# Minibinder mutants against a bacterial Mut7-C RNAse domain-containing protein

The target is a bacterial Mut7-C RNAse domain-containing protein.

Target sequence: MKFICDAMLGKLAKYLRILGFDAEYTKDSKILEHYKGKTDAPYFLTRTIKKGGYERTIVILSDKAREQLHEIRELIHPFIDSAKVMNRCIECNIDLMGVQKKHIEQKVPEFVYHQYEQFKECPRCRKVYWEGSHTTGMTELIREIMEHAEMKAEKNSPGRKDVKSKKGLSQNGET

Starting binder: MLLVFTASAEEIREAAAWYRARGHTIRRVDAPDEDLLGSDLALFIYDLDTRELTLYDIDDGEFYLVQ

A model of the two together, with the target as the first chain:
Amino acid sequence: MKFICDAMLGKLAKYLRILGFDAEYTKDSKILEHYKGKTDAPYFLTRTIKKGGYERTIVILSDKAREQLHEIRELIHPFIDSAKVMNRCIECNIDLMGVQKKHIEQKVPEFVYHQYEQFKECPRCRKVYWEGSHTTGMTELIREIMEHAEMKAEKNSPGRKDVKSKKGLSQNGET
Amino acid sequence: MLLVFTASAEEIREAAAWYRARGHTIRRVDAPDEDLLGSDLALFIYDLDTRELTLYDIDDGEFYLVQ
């Protein structure tokens, strides 16, 4: 399953890459001409309705990436593969390779090097990725997508507003 | 070149405490990339060119530079 993310959906494209999907980010929708009429054509994700448009177009209404993932959760949920989660370069949109921790010490924040044991690296741009943070931060989002799509009720609650807190960095809620 | 990872609020808190214990200061800054604004998830934001770490705290929606 492949996605083409339009302008203004750069965060959504990165989240899809984190989930293991091939997600291309483009500001030029002319790329869609190569896929018209194809059975394996990618989904085109966009903020605006396109006239005369590409058949596999999905209009994304929310401006928050978490909510944008929820808008497409029923489409992507059956195709999320745990083996591919955290296995794609956010920048290059290609598969990552495992790398020994001792070889990346200079490429990550000191806290991250101290806290985590398993690392991957992009073979193209050589950026380093760690599994622990994505596992904890993304686990809740992935669980919401999996549970909601399988157990969808007839009525959804209105979107929750994130209320900014003055608690600061010394006080956190549960994940 | 920014490396962005999602995190839990707890991981950001632990990182902030870890750096403070080692003598670092944590200062509020503007978002290092406009594409990061409005994230629903806490973030580690690491600039590989400068070696700077910015934390995004989901509880207050602010970005913090580790110095």
């Amino acid at each position: 399953m492949k996605f083409i993310c339009d302008a203004m959906l750069g965060k959504l494209a990165k989240y899809l890459r984190i989930l293991g999907f091939d997600a291309e980010y483009t500001k030029d929708s002319k790329i869609l001409e190569h896929y018209k009429g194809k059975t394996d054509a990618p989904y085109f994700l966009t903020r605006t309705i396109k006239k005369g448009g590409y058949e596999r177009t999905i209009v994304i209404l929310s401006d928050k990436a978490r909510e944008q993932l929820h808008e497409i959760r029923e489409l992507i949920h059956p195709f999320i593969d745990s083996a591919k989660v955290m296995n794609r370069c956010i920048e290059c949109n290609i598969d990552l390779m495992g790398v020994q921790k001792k070889h990346i010490e200079q490429k990550v924040p000191e806290f991250v090097y101290h806290q985590y044991e398993q690392f991957k690296e992009c073979p193209r741009c050589r950026k380093v990725y760690w599994e622990g943070s994505h596992t904890t931060g993304m686990t809740e989002l992935i669980r919401e997508i999996m549970e909601h799509a399988e157990m969808k009720a007839e009525k959804n609650s209105p979107g929750r507003k994130d209320v900014k807190s003055k608690k600061g960095l010394s006080q956190n809620g549960e994940t | 070149m920014l490396l962005v990872f999602t995190a839990s609020a707890e991981e950001i808190r632990e990182a902030a405490a870890w750096y403070r214990a080692r003598g670092h200061t944590i200062r509020r800054v503007d978002a290092p990339d406009e594409d990061l604004l409005g994230s629903d998830l806490a973030l580690f934001i690491y600039d590989l060119d400068t070696r700077e770490l910015t934390l995004y705290d989901i509880d207050d929606g602010e970005f913090y530079l580790v110095q």

Every structure and every change in binding here is a computed prediction, not a measurement.

## A to Y at position 16, W to I at 18, Y to L at 46, D to Q at 60

With these four mutations, the binder is predicted to hold the target less firmly than the starting design. Neither version docks reliably, so no contacts explain the drop. Losing aromatic rings from helix 1 (W18) and strand 3 (Y46) may matter, but the mutations cannot be separated.

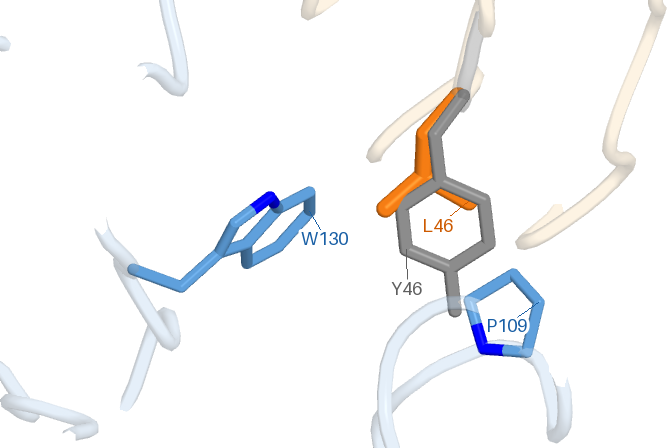
Y to L at position 46 near target P109 and W130, with binders overlaid, the old side chain gray, the new one orange and target residues blue. Dashes in these pictures mark polar contacts in a single prediction; the description keeps to bonds found in a majority of the models.

## F to A at position 5, W to Y at 18, Y to F at 19, V to A at 29

In the presence of these mutations, predicted binding appears diminished. They shrink side chains in strand 1, helix 1 and a loop, and remove the hydroxyl of binder Y19. Placement on the target stays uncertain, leaving the cause open.

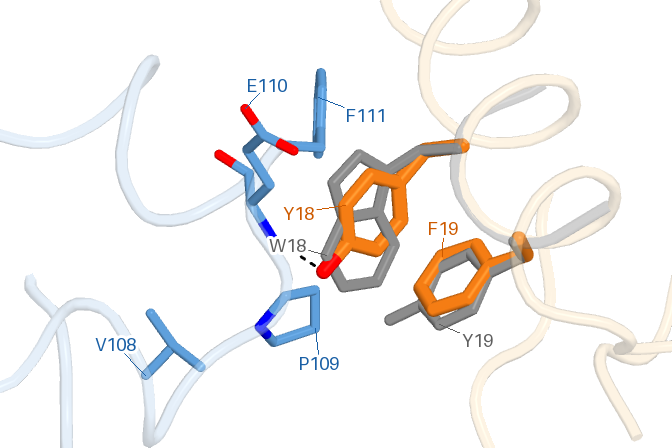
W to Y at position 18 and Y to F at 19, overlaid near target V108, P109, E110 and F111.

## D to E at position 40

This mutant's computed affinity roughly matches that of the starting design, which stays the best design so far. The loop side chain grows by one methylene and keeps its negative charge, and the binder still has no settled position.

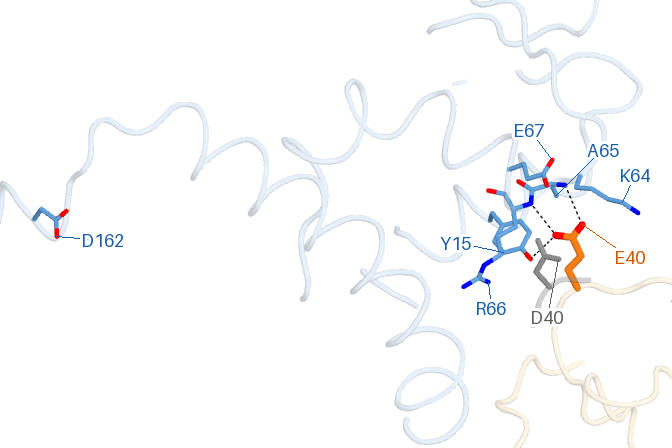
D to E at position 40, with target residues including Y15 and R66.

## W to N at position 18

In the mutant with W to N at position 18, the binder's modelled hold is weaker. A small polar amide replaces a broad ring on helix 1. The lost nonpolar surface may be useful, though there are no dependable contacts to confirm it.

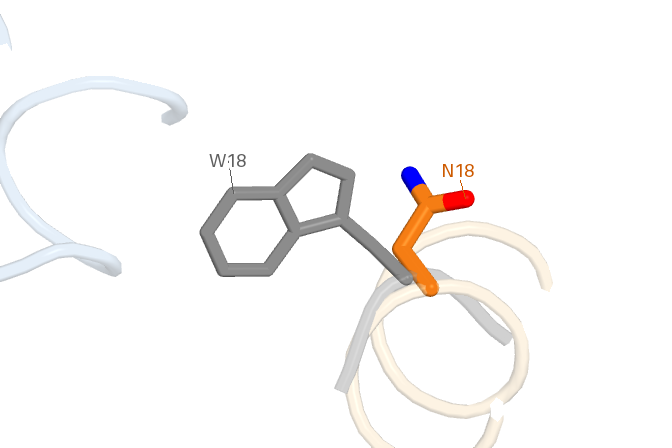
W to N at position 18, overlaid, with no target residue near enough to draw.

## E to A at position 11, R to Q at 22, Y to Q at 46, Y to I at 64

With these mutations, the binder is expected to grip the target less firmly. Helix 1 loses two charges, and strands 3 and 5 each lose a ring. The modelled complex is too uncertain to show which loss matters.

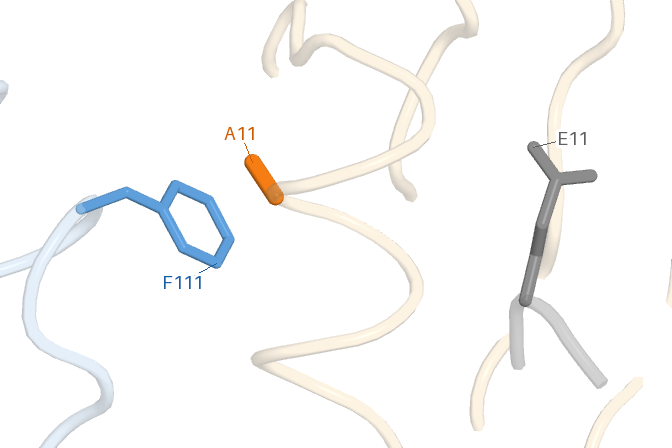
E to A at position 11, overlaid beside target F111.

## W to R at position 18

In the presence of arginine at position 18, computed binding appears reduced, again without a trustworthy interface. Since both a long charged side chain and a short polar one fall below tryptophan, this helix position probably prefers aromatic or nonpolar surface to length alone.

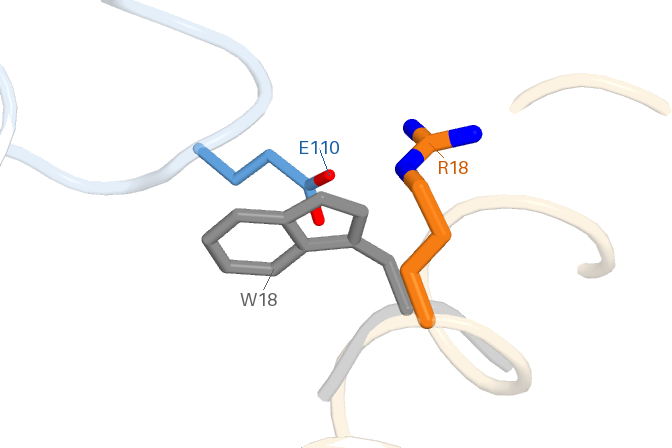
W to R at position 18, overlaid beside target E110.

## F to E at position 5

The binder carries F to E at position 5, and its predicted affinity is about level with the best design so far. Exchanging a ring for a charge on strand 1 is chemically drastic, but with neither version firmly placed, the tie says little about what a formed interface would tolerate.

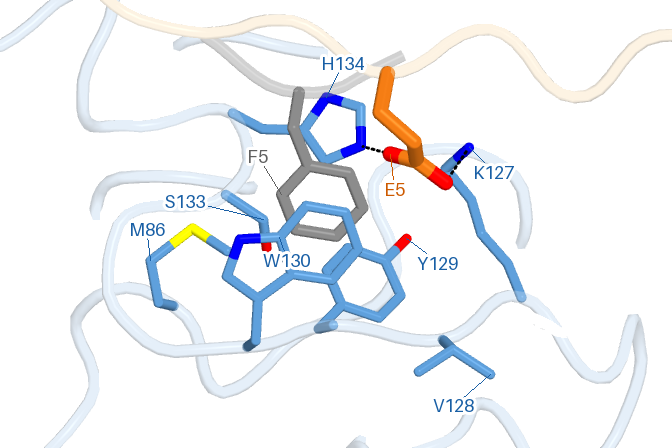
F to E at position 5, with target residues including K127, V128 and W130.

## L to K at position 41

In this mutant, the binder's predicted hold is essentially unchanged. A flexible, positively charged side chain replaces a hydrophobic one in a loop. The docking remains unresolved, so contacts offer no explanation.

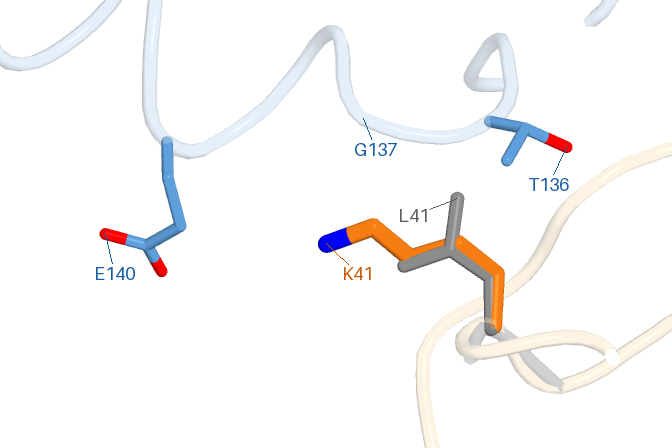
L to K at position 41, overlaid near target T136, G137 and E140.

## Y to K at position 19

With Y to K at position 19, the modelled binder holds the target less firmly. As at neighbouring position 18, trading a helix 1 ring for a positive charge carries a cost. The ring could serve the interface or the binder's own fold, and the uncertain complex cannot tell these apart.

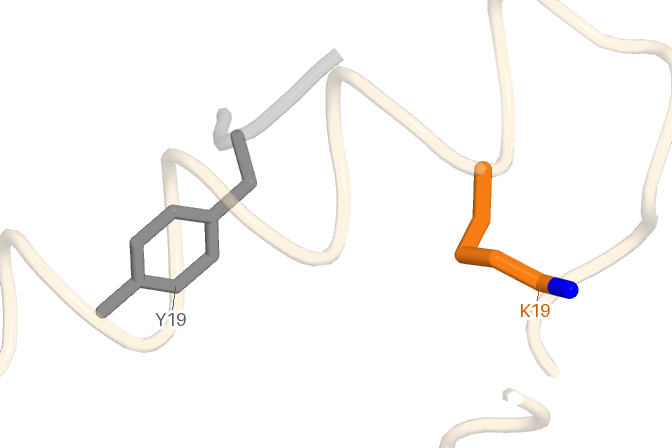
Y to K at position 19, overlaid, with no target residue within drawing range.

## E to D at position 10, A to I at 15, R to K at 22, D to H at 60

In the presence of these mutations, predicted binding appears largely unaffected. Helix 1 keeps its charges and gains bulk at position 15, while a loop loses an acid. No reliable binding mode emerges, and opposing effects could be cancelling.

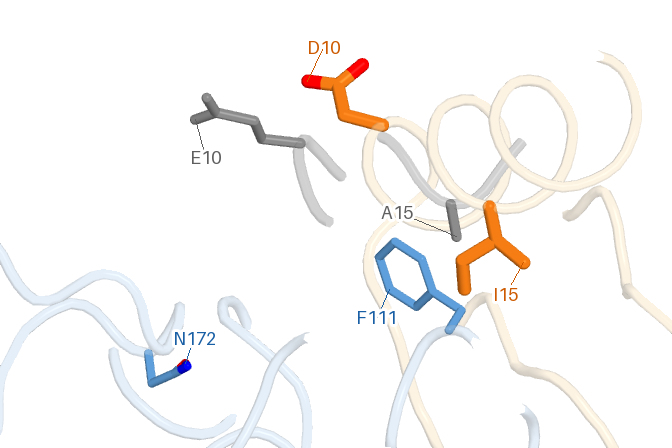
A to I at position 15 and E to D at 10, with target F111 and N172.

## A to G at position 15, L to D at 41, Y to G at 46, G to D at 61

This mutant's computed affinity decreases relative to the best design so far. Glycines in helix 1 and strand 3 may loosen the fold, but that is an inference from general chemistry, with no firm contacts behind it and two new aspartates also present.

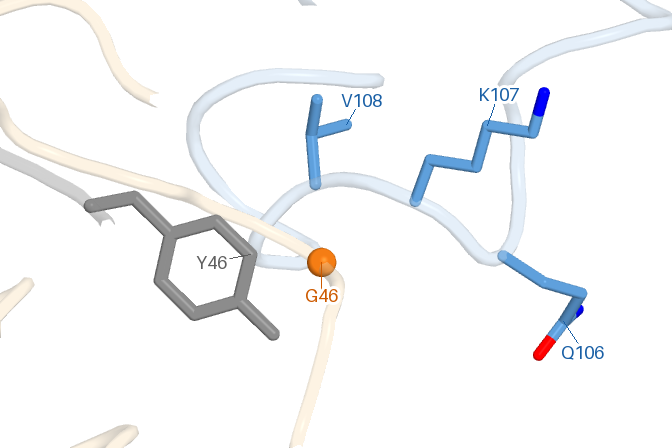
Y to G at position 46, overlaid near target Q106, K107 and V108.

## E to D at position 11

In the mutant with E to D at position 11, the expected hold is about the same. The helix 1 acid is shorter, and the binder's placement is still in doubt. None of the mutations up to here is carried forward.

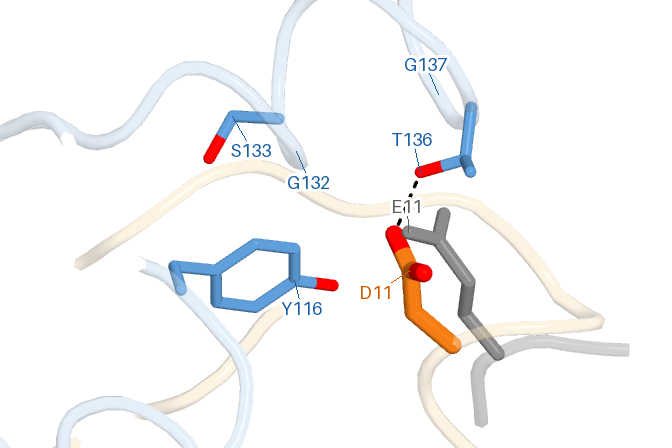
E to D at position 11, with target residues including Y116, G132 and T136.

## L to E at position 3

With L to E at position 3, the binder is predicted to hold the target far more firmly. Where the leucine version has no dependable placement, this one docks in a well-defined way, with E3 on strand 1 forming a salt bridge to target K127. Leucine cannot pair with a lysine's charge, and the new pairing plausibly helps align the binder's strand with the target strand bearing K127. This mutant becomes the best design so far.

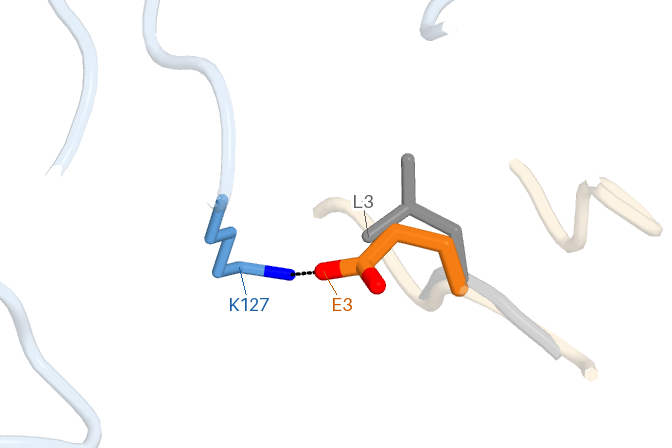
L to E at position 3, overlaid beside target K127.

## L to F at position 41

In the presence of phenylalanine at position 41, added to the E3 design, predicted binding appears enhanced. Binder L41 rests against target M138 alone, whereas F41 also reaches target helix residues Y15 and I18. The larger ring seems to cover this hydrophobic patch more fully.

Contacts elsewhere may contribute: binder A16 meets target L169, binder D57 hydrogen-bonds to that residue's backbone, and binder D60 lies against target G168. F41 is kept alongside E3.

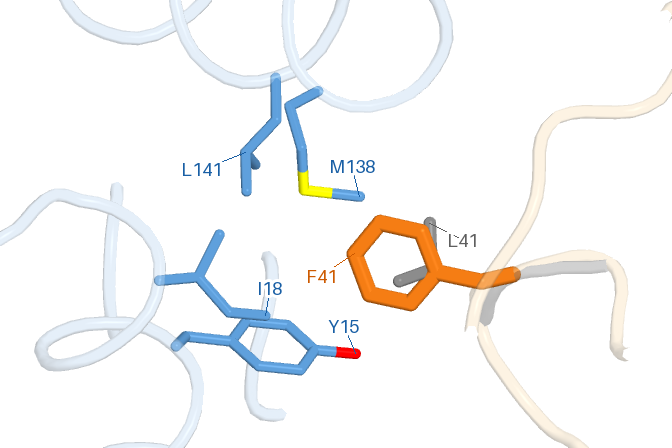
L to F at position 41, overlaid among target Y15, I18, M138 and L141.

## A to L at position 15

The binder carries A to L at position 15, and its computed affinity falls sharply relative to the best design so far. Binder A15 on helix 1 sits against target F111, and with leucine the complex loses its defined arrangement. The likely reason is too little room beside that ring. Isoleucine here shows no net cost earlier, but it comes with other mutations in a binder with no settled fit to disrupt. Alanine stays.

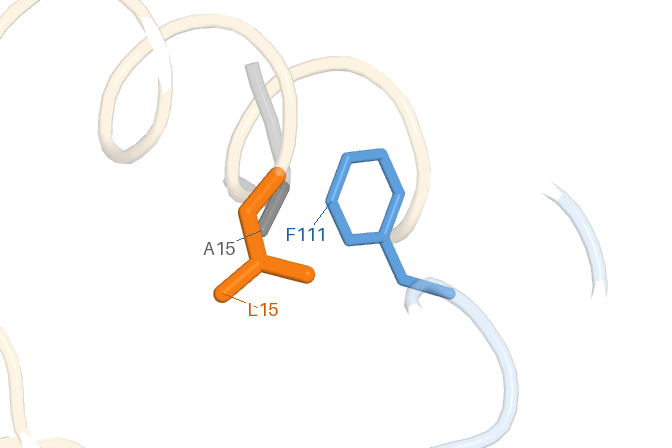
A to L at position 15 beside target F111, with the mutant laid onto the earlier design.

## F to Y at position 5, T to I at 6, S to Y at 8, Y to F at 46

In this mutant, the binder's predicted hold is stronger. On strand 1, Y5 keeps the phenylalanine's contacts with target P109, V128 and W130, adds target K127, and hydrogen-bonds to the backbone of target K107, presumably through its hydroxyl. Binder T6 only grazes target W130, H134 and M138, whereas the nonpolar I6 settles against target I18.

In the binder's loop, S8 has no lasting contact, and Y8 just brushes target Y116, G132 and T136. On strand 3, F46 covers target K107, V108 and P109 as the tyrosine does. Elsewhere, binder D40 gains contact with target R66, and binder F41 with target L141. The hydrogen bond and added packing could explain the gain, but no single mutation can be credited. All four are kept.

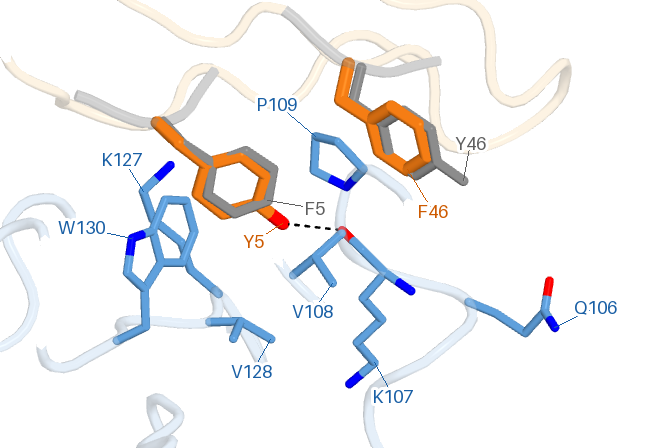
F to Y at position 5 and Y to F at 46, with target residues including K107, P109, K127 and W130.

## The final design and what the target favors

The best design overall carries E3, Y5, I6, Y8, F41 and F46, and is predicted to bind far more strongly than the start.

Final sequence: MLEVYIAYAEEIREAAAWYRARGHTIRRVDAPDEDLLGSDFALFIFDLDTRELTLYDIDDGEFYLVQ

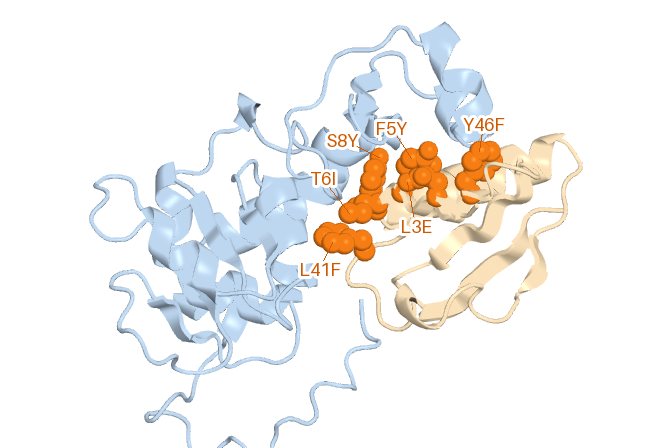
The whole final complex, with the target pale blue, the binder pale orange and side chains that differ from the start as orange spheres.

The predictions favor an acid at binder position 3 to pair with target K127, next to a backbone hydrogen bond from binder V4 to the same residue. Around target P109 they favor aromatic and nonpolar side chains, supplied by binder Y5, F44, F46 and L53. A second hydrophobic patch, target Y15, I18 and L141, suits a ring at binder position 41, with binder I6 also reaching I18.

Helix 1 gathers around target F111, where the favored combination is a small alanine at position 15 and aromatics at 18 and 19. Binder W18 lies against target E110, F111 and H114, while binder Y19 hydrogen-bonds to the backbone of E110 and F111. Further hydrogen bonds link binder E11 to target Y116 and W130, binder D40 to target Y15 and R66, and binder R51 to target Q106, though their individual worth is not established.

The predictions argue against leaving leucine at position 3, adding bulk at 15 once the helix is seated, or replacing the rings at 18 and 19 with polar or charged side chains.